The target is a DUF3303 domain-containing protein from Piscirickettsiaceae.

Target sequence: MIYREILPSQADLFQSIMKDNQWEMVSQDGGQSEFIGWAYIMHWRCTVEGEEKAAEVWLHFSENQGVQASHLEMNPQAKPLIDALLSEW

Starting minibinder sequence: SEEEKRRVREEARRLLEELKREAEERARSPREGVELLLRLGKERISEEEKRRYKRVLGRGEKLSLLFQAAKEVLRRVAERLRRQ

All structures and outcomes described here are computed predictions, and none has been confirmed by experiment.

Round 1 applies Val34Met/Ala78His to helices 2 and 4 of the starting binder, which is the current lead and cannot be placed reliably on the target. According to the structural model, the pair decreases binding. The variant's placement is also uncertain, and neither swap can be blamed individually.

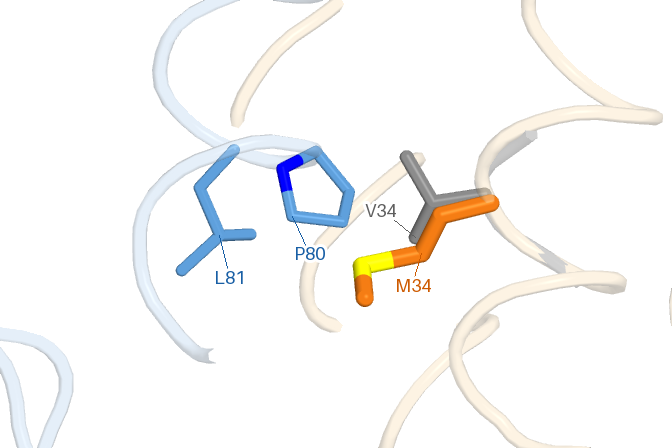
Val34Met near target Pro80 and Leu81, with the old side chain gray, the new one orange and target residues blue. Only one of the repeated predictions is pictured each time, with dashes for its possible hydrogen bonds; some don't hold up in repeat predictions, and the text doesn't count them.

Round 2 makes Tyr53Ile in helix 3, where the tyrosine's partners are unknown. With this swap installed, the design is predicted to be an equivalent binder, and the lead stands. Ile53 grazes target Trp89, apparently too lightly to matter here.

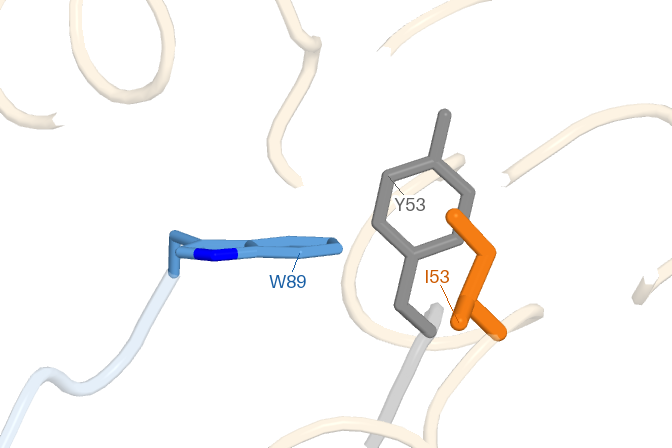
Tyr53Ile beside target Trp89.

Round 3 tries Val34Tyr, replacing a small branched side chain of undefined contacts with an aromatic ring. The swap is flagged for a predicted loss of affinity. No dependable pose emerges to explain it.

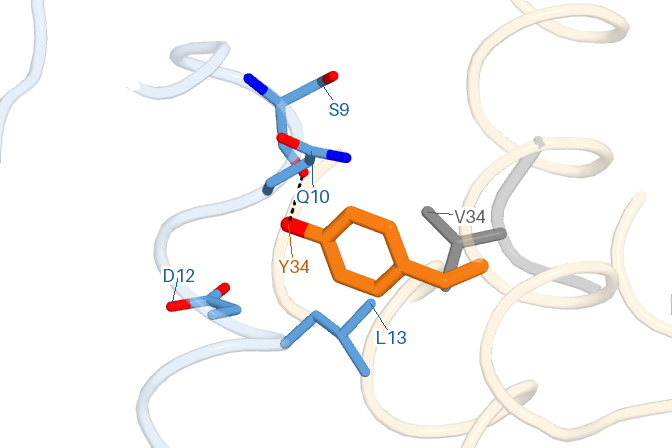
Val34Tyr with target Ser9, Gln10, Asp12 and Leu13, the old binder laid onto the new pose.

Round 4 introduces Leu38Arg in helix 2, at a leucine with no assignable partners. The swap is expected to make the binder inferior to the current lead. Placing a charge at a hydrophobic position may be the cost, but the docking remains unresolved.

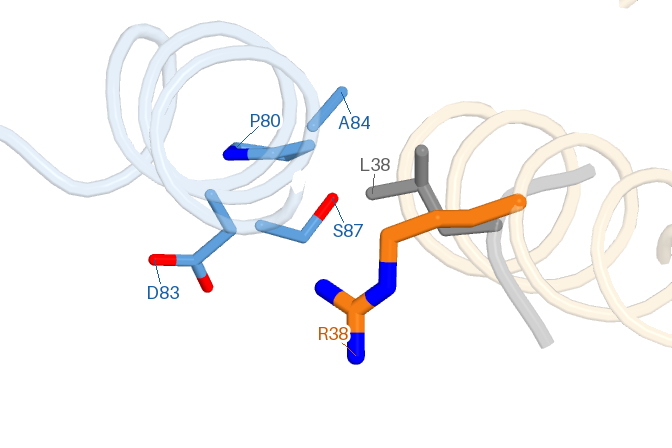
Leu38Arg near target Pro80, Asp83, Ala84 and Ser87.

Round 5 tests Val34Met/Arg82Asn in helices 2 and 4, again without known contacts. Compared with the current lead, the pair is predicted to reduce affinity. Both variants carrying Met34 thus fall behind, although neither isolates it or docks convincingly.

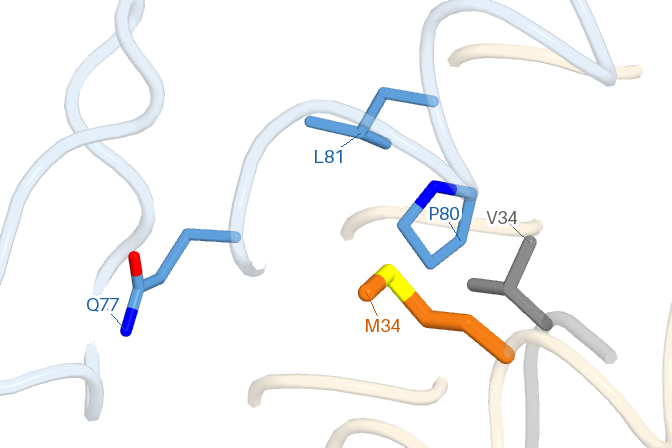
Val34Met near target Gln77, Pro80 and Leu81.

Round 6 makes Lys50His/Phe67Asn in helices 3 and 4, whose contacts are likewise undefined. Modelled binding comes out weaker than for the current lead. Loss of aromatic surface could contribute, but the pose is uncertain and the two effects cannot be separated.

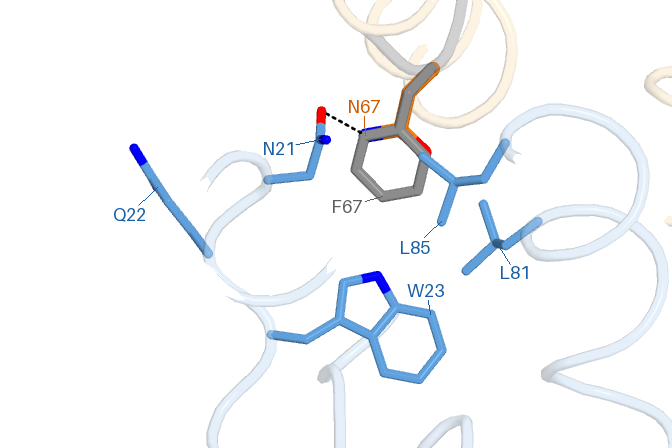
Phe67Asn near target Asn21, Trp23, Leu81 and Leu85.

Round 7 returns to binder Val34 with Val34Leu, which adds a single carbon. According to the structural model, this decreases binding. The variant has no trustworthy pose, but the result suggests that even modest extra bulk is unwelcome here.

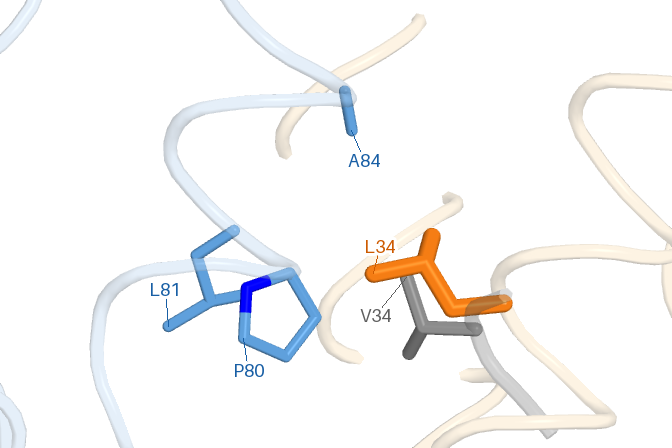
Val34Leu near target Pro80, Leu81 and Ala84.

Round 8 shortens two polar helix 4 side chains of unknown contacts through Gln68Thr/Lys71Thr. The design is predicted to be an equivalent binder, and the pair is not kept. Thr68 hydrogen-bonds to target Asn21, including through backbone, while Thr71 brushes target Asn21, Trp23, Cys46 and Leu81. These contacts seem to bring no net benefit.

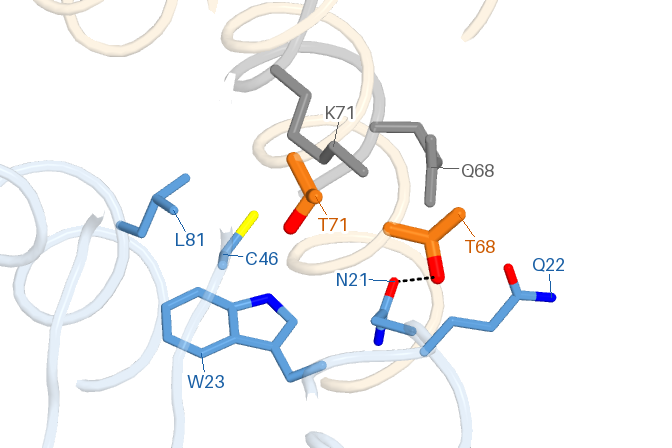
Gln68Thr/Lys71Thr near target Asn21, Trp23, Cys46 and Leu81.

Round 9 uses Phe67Ala to remove a helix 4 ring whose partners are unresolved. The model flags a loss of affinity. The placement stays uncertain, but this single swap suggests that the ring supports binding or the binder's fold.

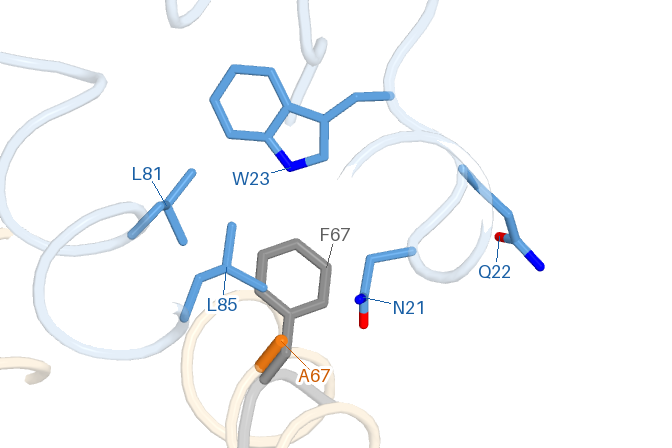
Phe67Ala near target Asn21, Trp23, Leu81 and Leu85.

Round 10 places Arg82Tyr near the end of helix 4, where the arginine has no defined partner. The binder is expected to be inferior to the current lead. No reliable contacts account for the difference.

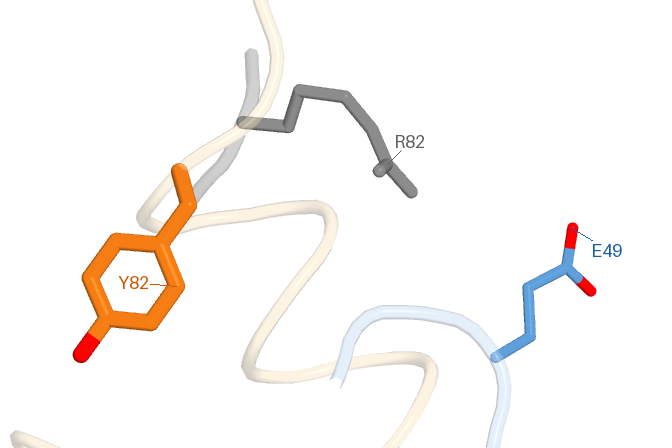
Arg82Tyr with target Glu49.

Round 11 tests Ala12Leu/Leu66Glu in helices 1 and 4, at residues with undetermined contacts. The pair is predicted to reduce affinity. The complex remains ill defined, and either the added bulk or the new charge could disturb hydrophobic packing.

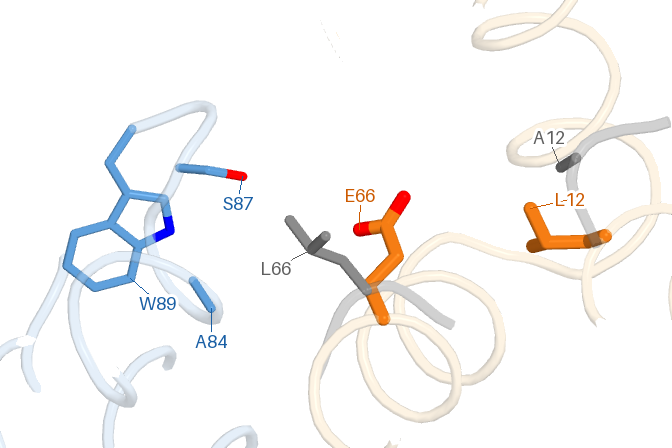
Ala12Leu/Leu66Glu with target Ala84, Ser87 and Trp89.

Round 12 reverses a charge in helix 2 with Arg31Glu, at an arginine whose partners are unknown. Modelled binding comes out far stronger, and the variant becomes the current lead. The binder now has a defined pose, with Glu31 resting against target Pro80. Removing a positive charge near target Lys79 might relieve repulsion, but the packing contact alone does not explain so large a gain.

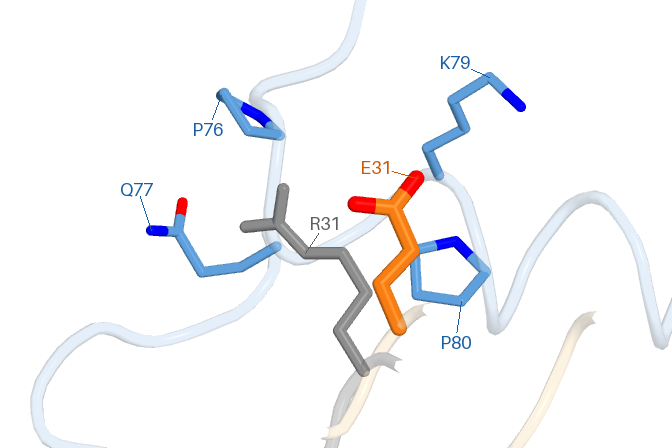
Arg31Glu near target Pro76, Gln77, Lys79 and Pro80.

Round 13 applies Val34Phe/Lys50Gln to this lead, in which Val34 lies against target Pro80 and Lys50 against target Trp89. According to the structural model, the pair sharply decreases binding. The defined pose is lost. Crowding by Phe34 would fit the other enlargements at this position, although Gln50 may share responsibility.

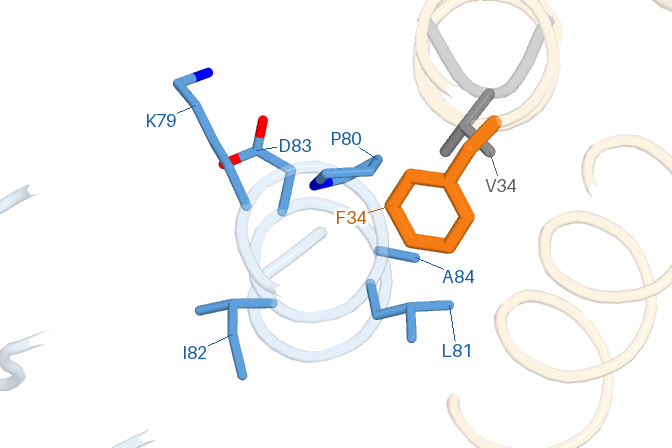
Val34Phe with target Lys79 through Ala84, the variant laid onto the earlier design's pose.

Round 14 makes Tyr53Ile/Leu74Met. In the lead, Tyr53 packs against target Trp89, and Leu74 in helix 4 against target Pro80 and Leu81. With both swaps installed, the design is predicted to be a superior binder, and it takes the lead. Met74 keeps the leucine's partners, Ile53 only skims Trp89, and binder Lys71 gains contact with target Cys46. Flexible methionine may fit this patch better. Tyr53Ile alone is neutral in round 2, but on a different background, so the credit stays with the pair.

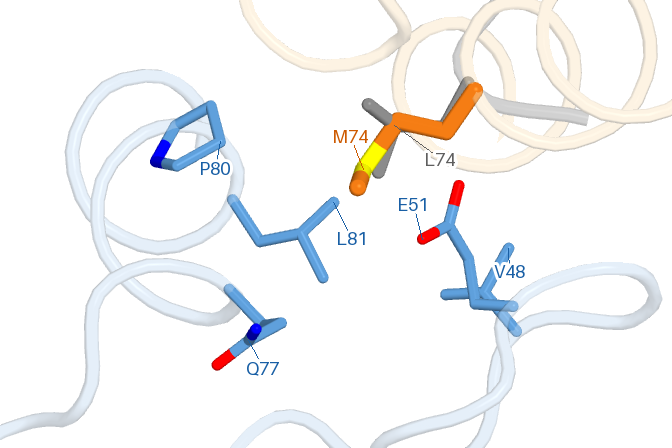
Leu74Met near target Val48, Glu51, Pro80 and Leu81.

Round 15 introduces Leu38Pro where the leucine sits against target Asp83 and Ala84. The swap is flagged for a large predicted loss of affinity. Pro38 scarcely reaches target Ser87, the pose shifts, and hydrogen bonds from binder Lys62 to target Trp89 and from binder Ser64 to target Asn21 disappear. Proline probably distorts helix 2 as well as removing the leucine's packing.

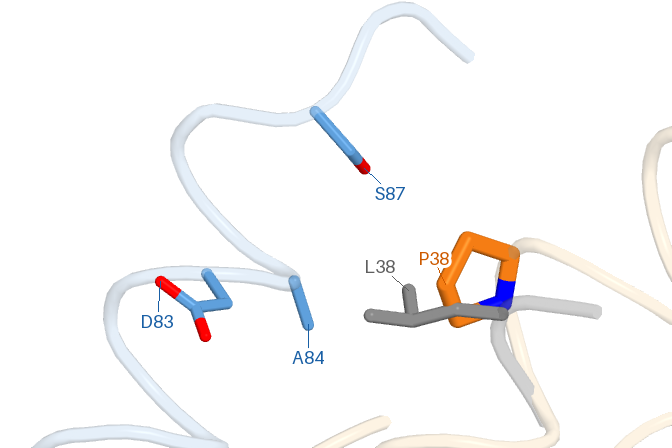
Leu38Pro near target Asp83, Ala84 and Ser87.

Round 16 tests Lys50Leu/Met74Glu, replacing the lysine that contacts target Trp89 and the methionine that contacts target Pro80 and Leu81. The binder is expected to be far inferior to the current lead. It no longer docks reliably. A carboxylate on that nonpolar patch is a plausible cause, though Leu50 cannot be excluded.

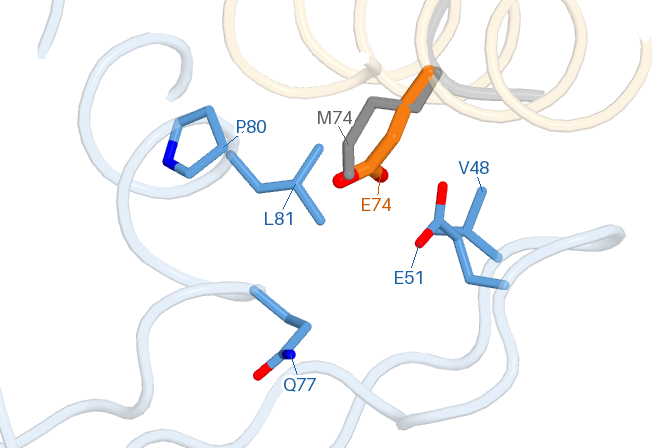
Met74Glu with target Val48, Glu51, Pro80 and Leu81, the variant laid onto the earlier design's pose.

Round 17 makes Gly41Val in helix 2, where the glycine has no consistent target contact. The swap is predicted to enhance affinity greatly and is carried forward. Val41 packs against target Trp89, binder Ile53 now engages that ring too, and binder Met74 reaches target Glu51. Valine likely fills a gap beside the tryptophan and may also steady the helix relative to glycine.

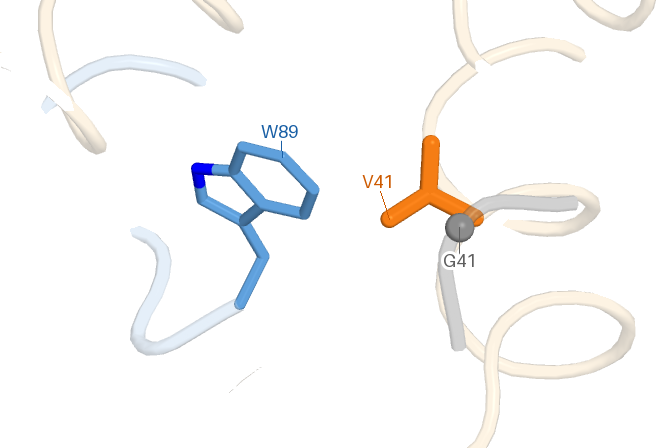
Gly41Val beside target Trp89.

Round 18 applies Leu38Arg to the new lead, whose leucine still lies on target Asp83 and Ala84. Modelled binding comes out far weaker. Arg38 keeps both partners, and binder Lys54 gains a salt bridge to target Glu88, so the contacts do not explain the drop. A cost for partly burying the charge would fit both this result and round 4.

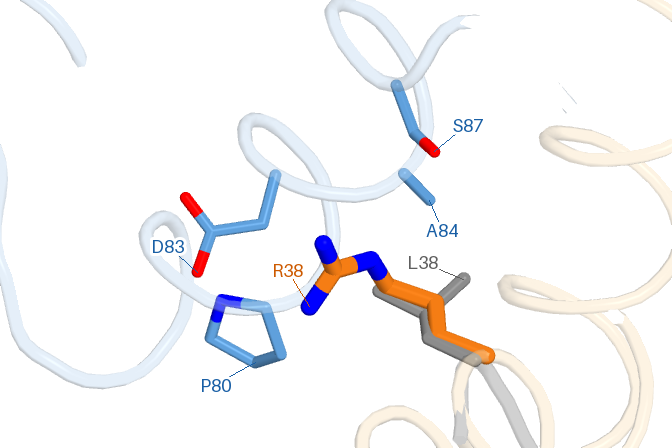
Leu38Arg near target Pro80, Asp83, Ala84 and Ser87.

The best design overall comes from round 17 and carries Arg31Glu/Gly41Val/Tyr53Ile/Leu74Met. Its interface is modelled with confidence, and its predicted binding is far better than that of the start.

Final sequence: SEEEKRRVREEARRLLEELKREAEERARSPEEGVELLLRLVKERISEEEKRRIKRVLGRGEKLSLLFQAAKEVMRRVAERLRRQ

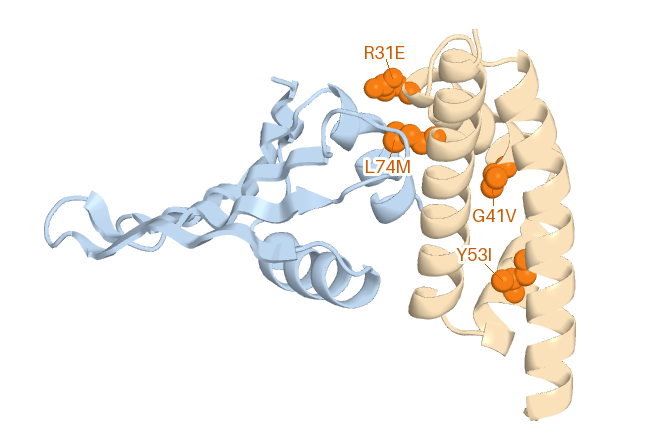
The whole final complex, with the target pale blue, the binder pale orange and side chains that differ from the start as orange spheres.

The predictions favor a binder that surrounds target Trp89 with nonpolar surface. Binder Leu16, Val41, Ile45, Ile53 and Leu66 supply it, together with Lys50 and Lys62, the latter also hydrogen-bonding to that residue. Along the target helix from Pro80 to Leu85, they favor a compact valine at binder position 34, leucines at 38 and 63, and an uncharged, flexible methionine at 74. Binder Phe67 bridges this helix and target Asn21 and Trp23.

Among polar binder residues, Ser64 hydrogen-bonds to target Asn21, while Lys71 and Arg75 meet the target stretch from Cys46 to Glu49. Glutamate is strongly preferred to arginine at binder position 31, despite lying near the like charge of target Glu51. The predictions argue against larger side chains at binder position 34, arginine or proline at 38, glycine at 41 and loss of the ring at 67. Acidic residues at 66 and 74 also look unfavorable, though that evidence comes only from paired swaps.